Designing a minibinder against an Arthrobacter MarR family regulator

The target, a DNA-binding transcriptional regulator of the MarR family, has this sequence: MPMGYWVRRLDASLQAQLDSTLARVHLSRRQWQVLDTLSAAPVTPAEIRDALRPFNAADGGGGQERDLAALVRRGLVLLLDDRLALTEAGSALRSEAAGLVEAARRELTAGIGADEYSIAVSVLERMSNNADRLASR

The starting design, a 75-residue minibinder, has this sequence: PKPIHEMTEEEALEYDLASADRGLAQQQRAVARQERTASPEERERLREFLRVVEETHREYTAAAHARLRELRRAR

Modelled complex:
């Protein structure tokens, strides 16, 4: 099978695996990104908007306020003094989700040596750069 | 408490409904506290955010209670 087949198949499988993992703790990818961002420090809503930017292209970007309201509704996030912060429950759920995500990541690389993985990543990055150069012609 | 990923659907809904009530109350208290020293512009922004939170709470709790009734009726 050509390389493009495997790249597309792996990407689809990784997205599905992440969604399946987060569903076990009732989180969307967008909600996970918010909790993960806030785990480092309280931030402004504008800073959350920046962190969510990669996810907004598909959705049109109009859902951020409702996403934040949903996390507040769940008792996971609090808006105080113009900053969003994790509540105790939000920190606990983020930690549970992080553990499940890490466990799945370990399963993904089972039987794959660190050197093999590093080479694969390097090859994909280099091919991506070559492809970008070709597209700019 | 039990990890979320170990809960049944019914347990998770009950947990999340209780959490939703706490989350709404917590944000309402935070807004009330902030309004005491807020400018008129800040107060308007806080009230608009709270309105969205309250709307989301109503939508979710209606759906969650309907699902709980469905799950309980199935047995």
């Amino acid at each position: 099978m050509p390389m493009g087949y495997w790249v597309r198949r792996l990407d689809a499988s990784l997205q599905a695996q992440l969604d399946s993992t987060l569903a076990r703790v009732h989180l969307s990818r967008r909600q996970w990104q918010v909790l993960d961002t806030l785990s480092a420090a309280p931030v402004t809503p504008a800073e959350i908007r920046d962190a969510l930017r990669p996810f907004n292209a598909a959705d049109g970007g109009g859902g951020q306020e409702r996403d934040l309201a949903a996390l507040v509704r769940r008792g996971l996030v609090l808006l105080l003094d113009d900053r969003l912060a994790l509540t105790e429950a939000g920190s606990a759920l983020r930690s549970e989700a992080a553990g499940l995500v890490e466990a799945a990541r370990r399963e993904l690389t089972a039987g794959i040596g660190a050197d093999e993985y590093s080479i694969a990543v390097s090859v994909l990055e280099r091919m991506s750069n070559n492809a970008d150069r070709l597209a700019s012609r | 408490p039990k990890p979320i990923h170990e809960m049944t659907e019914e347990e998770a809904l009950e947990y999340d409904l209780a959490s939703a009530d706490r989350g709404l109350a917590q944000q309402q208290r935070a807004v009330a506290r902030q309004e005491r020293t807020a400018s008129p512009e800040e107060r308007e922004r806080l009230r608009e955010f709270l309105r969205v939170v309250e709307e989301t709470h109503r939508e979710y709790t209606a759906a969650a209670h309907a699902r709980l009734r469905e799950l309980r009726r199935a047995r």

The site centers on a target helix bearing R66, A69, A70, V72 and R73, and a strand bearing L78, L79 and L80. The starting binder lays its first helix across the strand and its second along the target helix, while its N-terminal loop reaches a patch formed by the target's R24, V25, L93, E96 and L100. All structures and outcomes here are computed, not measured. Each trial modifies the running best, initially the starting design, and is compared with it.

Trial 1 is Q34R/F49H. Binder Q34 hydrogen-bonds to the backbone of target L79 and D81 and rests on L80, while binder F49 covers target V72 and L79. The pair is predicted to be strongly deleterious, and the model cannot place the variant reliably. Arginine may fit the backbone groups poorly, or histidine may be too polar for the hydrophobic patch.

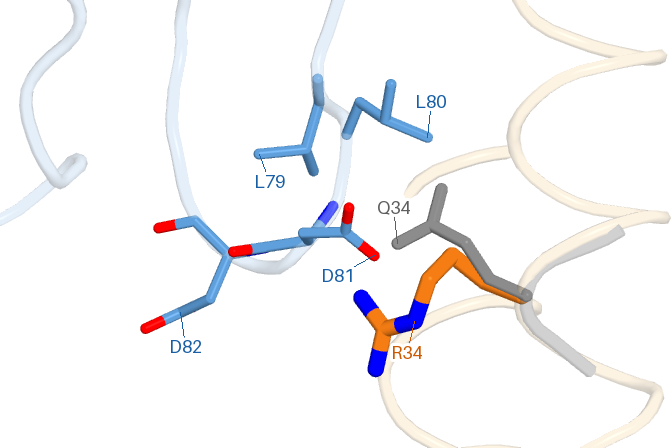
Q34R near target L79, L80, D81 and D82, with the variant overlaid on the earlier pose, the old side chain gray, the new one orange and target residues blue. Throughout, dashed lines are the polar contacts of just the one model drawn; the discussion ignores those that don't recur across predictions.

Trial 2, Y60M, replaces a tyrosine in the binder's second helix that lies against target R73. The predicted effect is strongly negative. Methionine still touches R73, so the contacts alone do not explain the drop. A flexible, uncharged chain may offer arginine less than an aromatic face does.

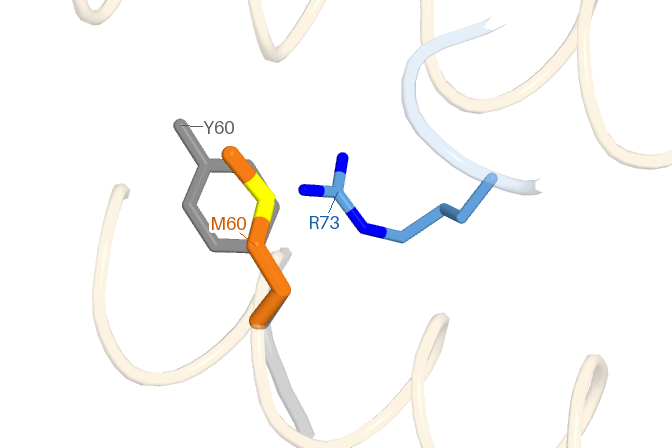
Y60M beside target R73.

Trial 3 is Q26H/Q27L, in the first helix. Binder Q26 leans on target L78, and Q27 packs against V72, L78 and L79 while hydrogen-bonding to the L79 backbone. These substitutions are predicted to be strongly deleterious. Binder H26 retains L78, but L27 loses both that contact and the hydrogen bond, and Q34 also loses its bond to L79. The strand probably needs polar partners for its backbone despite its hydrophobic side chains.

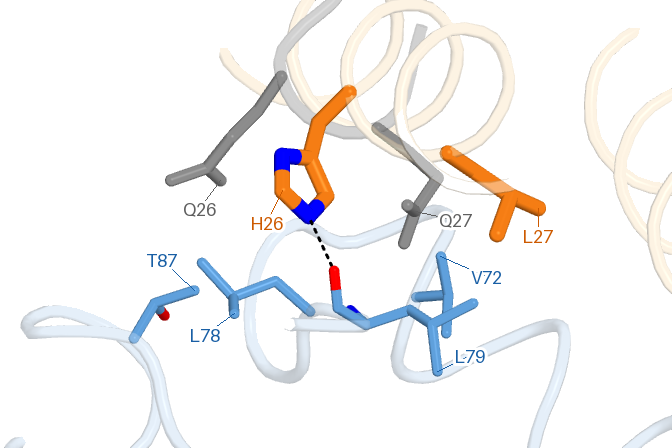
Q27L and Q26H with target V72, L78, L79 and T87.

Trial 4 combines I4P/H5E/S19D/G23Y. Binder I4 sits on target V25 and L93, H5 sits on R24, E96 and L100, and both hydrogen-bond to E96. In the first helix, binder S19 bonds to the backbone of target R74, and G23 grazes V72 and G75. The predicted effect is negative, and the binder adopts a different pose. Its P4 and E5 find no lasting partners, D19 forms a salt bridge with target R9, and Y23 meets target R9 and S13. Lost loop contacts and new bulk at position 23 could both disfavor the original placement.

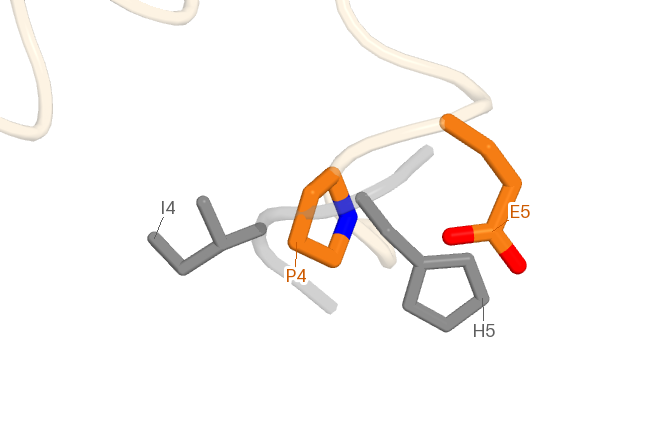
H5E and I4P, with the old binder overlaid on the new pose and no target residue near enough to draw.

In trial 5, E59L replaces a second-helix glutamate that forms a salt bridge with target R66. The substitution is predicted to be neutral, so the starting design stays. Leucine makes no persistent target contact, while binder A20 settles against target R73. The bridge may be dispensable because binder E55 also pairs with R66.

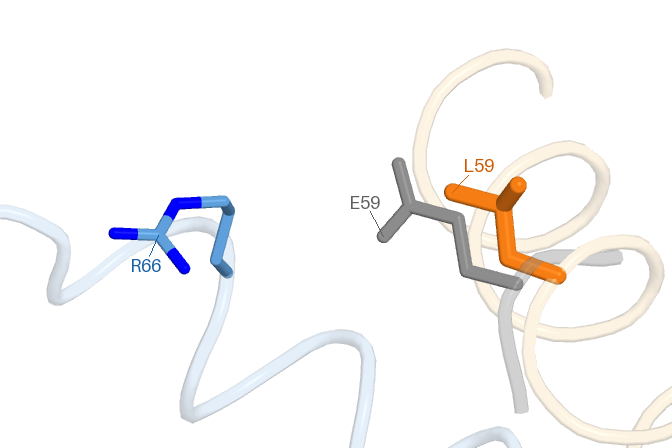
E59L beside target R66.

Trial 6 makes L24G/R33E in the first helix. Binder L24 has no stable target contact, and R33 only brushes target L80. The pair is predicted to be deleterious. Binder G24 just reaches target R73, and E33 has no regular partner. Such small contact changes explain little, though glycine may destabilize the helix.

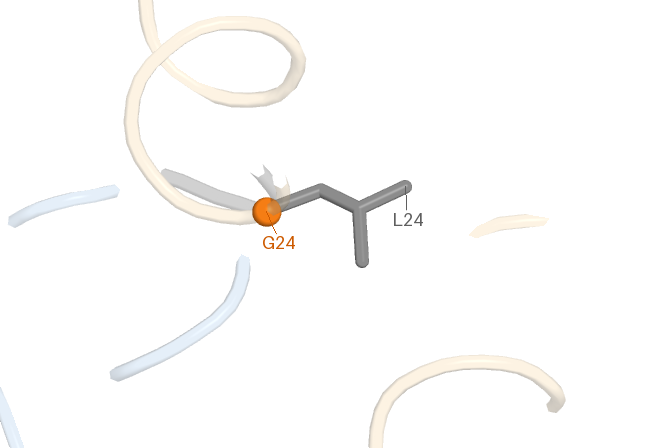
L24G, with no target residue close enough to show.

Trial 7 is P3Y/H5N/A20L/E59K. Binder P3 and A20 lie at the fringes of target E96 and R73, respectively, H5 engages R24, E96 and L100, and E59 pairs with R66. The predicted effect is strongly negative, with no trustworthy pose. Shortening H5 and placing lysine near an arginine are plausible causes, but neither is isolated.

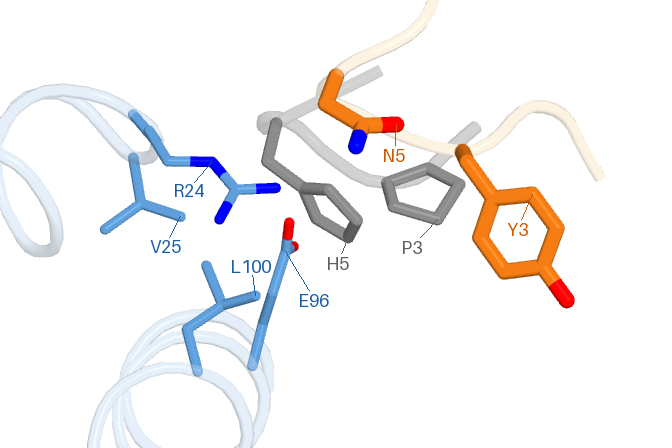
H5N and P3Y overlaid on the earlier pose, near target R24, V25, E96 and L100.

Trial 8, V53G, removes a second-helix side chain that nestles against target A69 and V72. This is predicted to be strongly deleterious, leaving the binder's placement uncertain. Glycine probably opens a hydrophobic gap and may also loosen the helix.

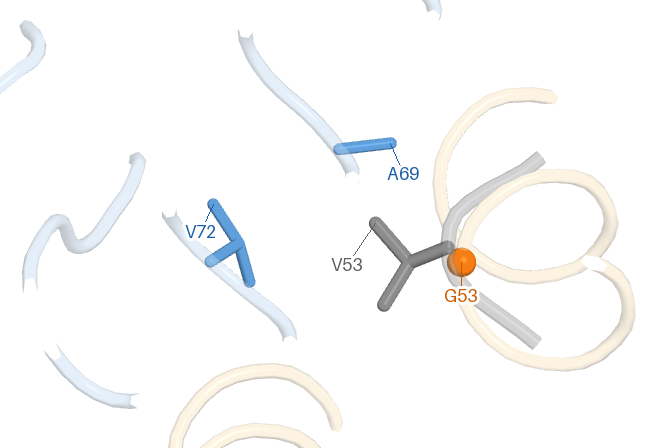
V53G overlaid on the earlier pose, beside target A69 and V72.

Trial 9 is H57Y, at a second-helix histidine that rests on target R73. The substitution is predicted to be beneficial and becomes the running best. Tyrosine keeps that contact, while binder A20 now packs against R73 and F49 reaches target L68. The larger ring may seat the helices more snugly around the arginine.

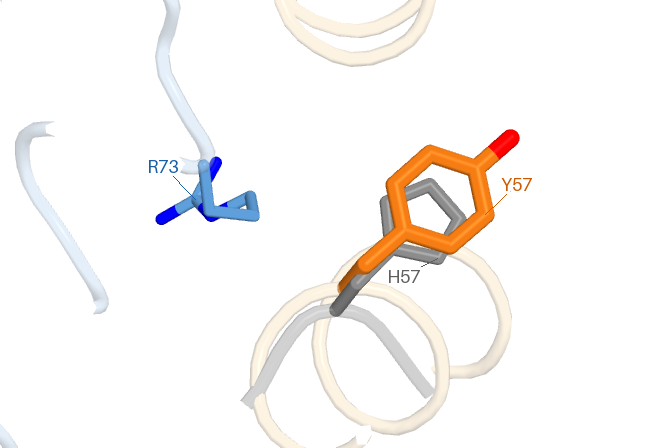
H57Y beside target R73.

Trial 10, P3N, changes the binder's loop proline, which makes only glancing contact with target E96. The predicted effect is negative. Asparagine actually packs more fully against E96, so the contacts do not account for this. Proline's rigidity may help position the neighboring I4 and H5.

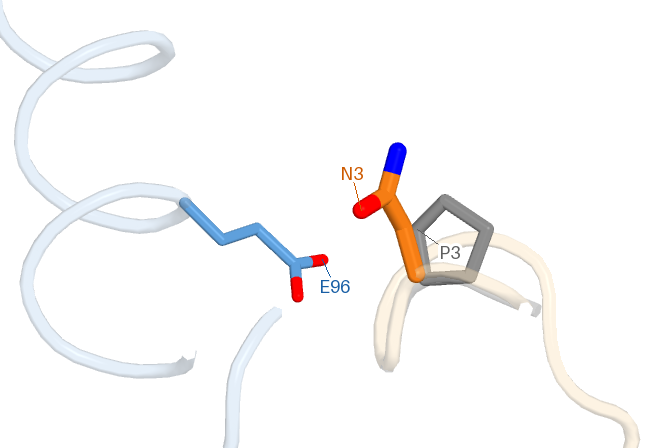
P3N beside target E96.

In trial 11, Y60F removes the hydroxyl from the binder tyrosine lying on target R73. The change is predicted to be neutral and is not kept. Phenylalanine maintains the packing, although binder A20 loses its own contact with R73. The hydroxyl appears to contribute little.

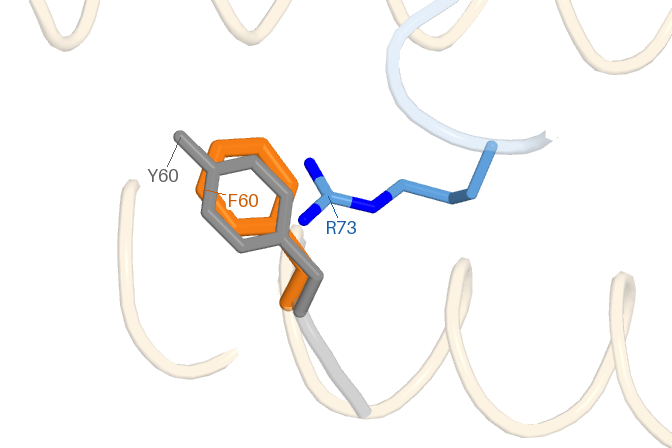
Y60F beside target R73.

Trial 12 applies A20G/Q26R/T56V/Y60F. In the running best, binder A20, T56 and Y60 all touch target R73, and Q26 touches L78. The predicted effect is positive, and all four substitutions are carried forward. Binder V56 now covers target A69 and A70, R26 and F60 keep their partners, and G20 only skims R73. Binder Q27 adds packing on target L78, while S19 loses its hydrogen bond to R74. Valine plausibly suits the small nonpolar alanines better than threonine does, but only Y60F has been tried alone, so credit remains unassigned.

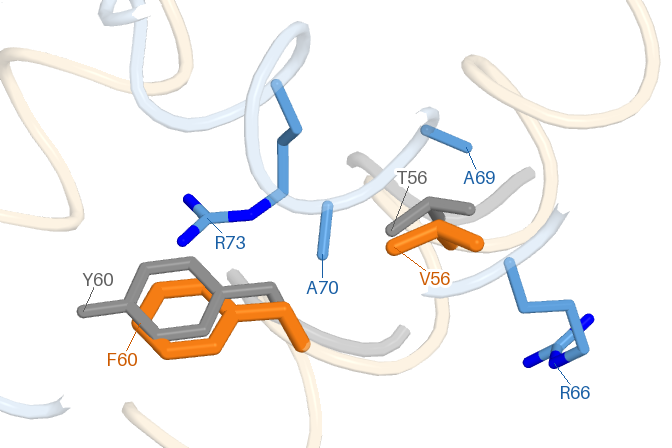
T56V and Y60F with target R66, A69, A70 and R73.

Trial 13 is A30K, at a first-helix alanine in light contact with target L78, L79 and L80. It is predicted to be strongly deleterious. Lysine presses against L78 and L80, but the added contact likely comes with crowding or with a charge held among leucines.

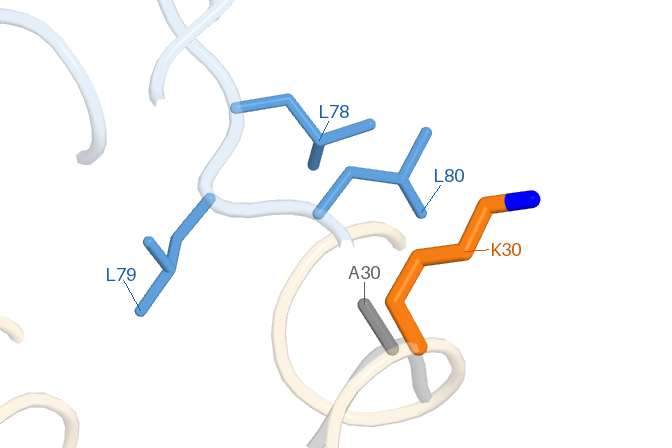
A30K with target L78, L79 and L80.

Trial 14 combines R26E/V53I/E55G/F60Y. Binder R26 rests on target L78, V53 on A69 and V72, and F60 on R73, while E55 forms a salt bridge with R66. The set is predicted to be deleterious. The new residues at 26, 53 and 60 keep the same partners, and binder S19 regains its bond to target R74, but G55 loses the bridge. That loss, or glycine in a helix, may be responsible, although the other substitutions could contribute.

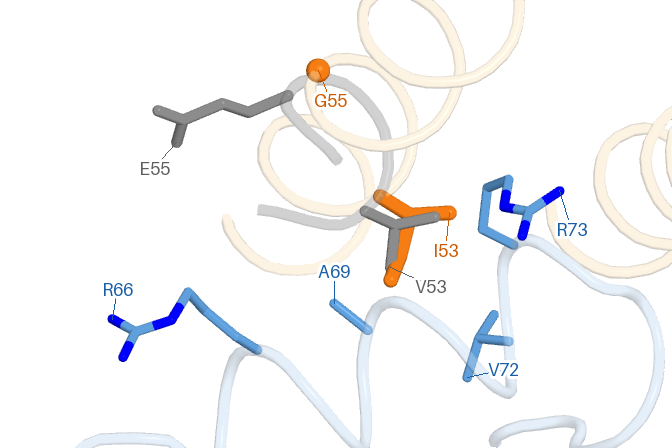
V53I and E55G with target R66, A69, V72 and R73.

Trial 15, L46T, alters a second-helix leucine at the edge of target L79. The substitution is predicted to be neutral and is not retained. Threonine is just as peripheral. Binder F49 gains contact with target E65 and A69, while Q27 and Q34 give up some contacts along the strand, and these shifts may cancel.

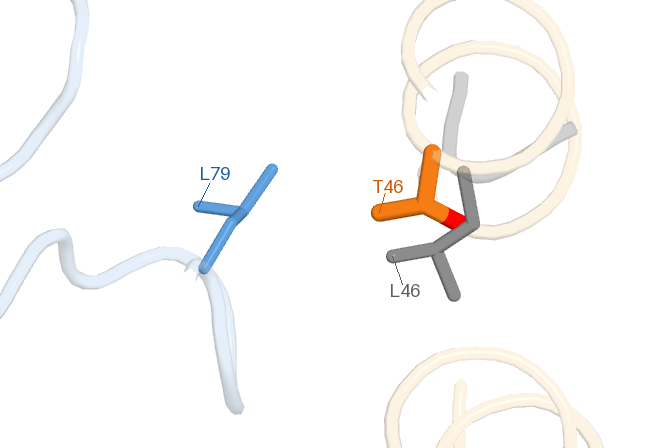
L46T beside target L79.

Trial 16 is P3S/H5E/Q27V/V53Y. Binder P3 borders target E96, H5 engages R24, E96 and L100, Q27 holds the strand at L78 and L79, and V53 fits against A69 and V72. The predicted effect is strongly negative, and no dependable pose emerges. Glutamate could repel target E96, valine lacks glutamine's hydrogen-bonding amide, and tyrosine may be too large for the space at 53.

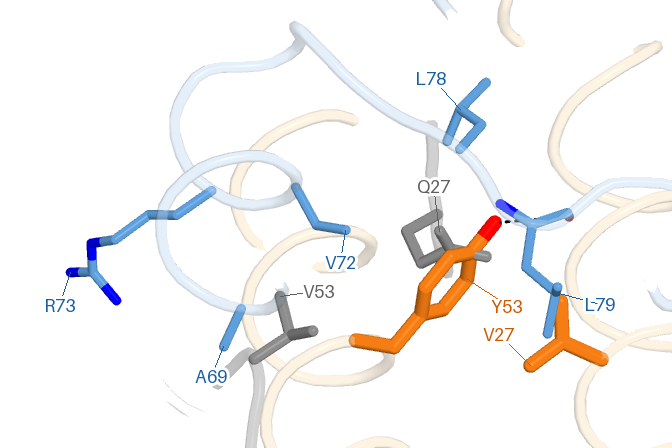
V53Y and Q27V overlaid on the earlier pose, with target A69, V72, R73, L78 and L79.

Trial 17 makes Y57H/F60E, replacing binder rings that lie against target R73. The pair is predicted to be beneficial and becomes the running best. Both new residues pack against R73, and H57 also hydrogen-bonds to it. Binder T61 adds a hydrogen bond to R73 as well, and V53 now touches it. Since tyrosine outperforms histidine in trial 9, the preference at 57 may depend on its neighbors. Glutamate may complement the arginine's charge in a way methionine cannot, although no salt bridge from E60 appears in the model.

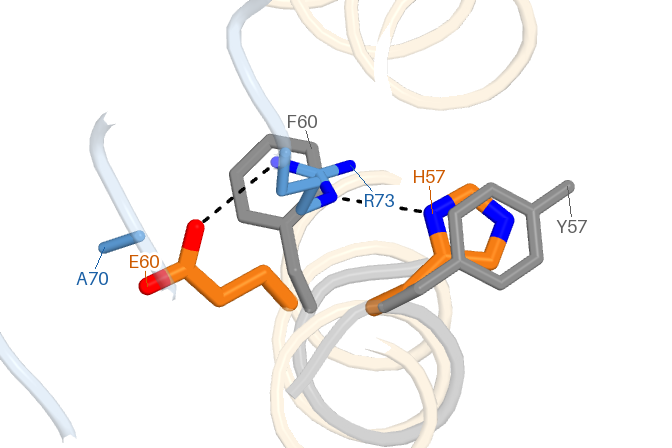
Y57H and F60E with target A70 and R73.

This design is the best overall, with a confidently modelled interface and a large predicted improvement over the start. It carries A20G/Q26R/T56V/Y60E, with position 57 back at histidine.

Its sequence is: PKPIHEMTEEEALEYDLASGDRGLARQQRAVARQERTASPEERERLREFLRVVEEVHREETAAAHARLRELRRAR

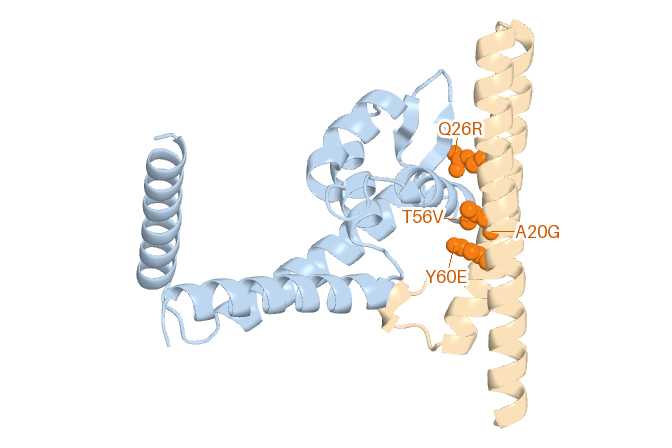
The final complex, with the target pale blue, the binder pale orange and side chains that differ from the start as orange spheres.

Along the target's strand, the predictions favor glutamines at binder positions 27 and 34, which hydrogen-bond to the backbone, with a small residue at 30 between them. On the hydrophobic surface of target L68, A69, A70, V72 and L79, they favor nonpolar side chains, with phenylalanine at 49 and valines at 53 and 56. The binder's loop does best with P3 preceding I4 and H5, which hold the patch around target E96. Much of this evidence comes from grouped substitutions.

Around target R73, the predictions favor packing combined with polar partners. In the final model, binder H57 and T61 supply hydrogen bonds, E60 supplies packing and a nearby negative charge, and D16 forms a salt bridge. Target R66 pairs with binder E55 and E59, though E59 appears replaceable, as does the peripheral L46. The predictions argue against glycine at 53, lysine at 30, methionine at 60 and asparagine at 3, and against sets of substitutions that remove H5 or either strand-binding glutamine.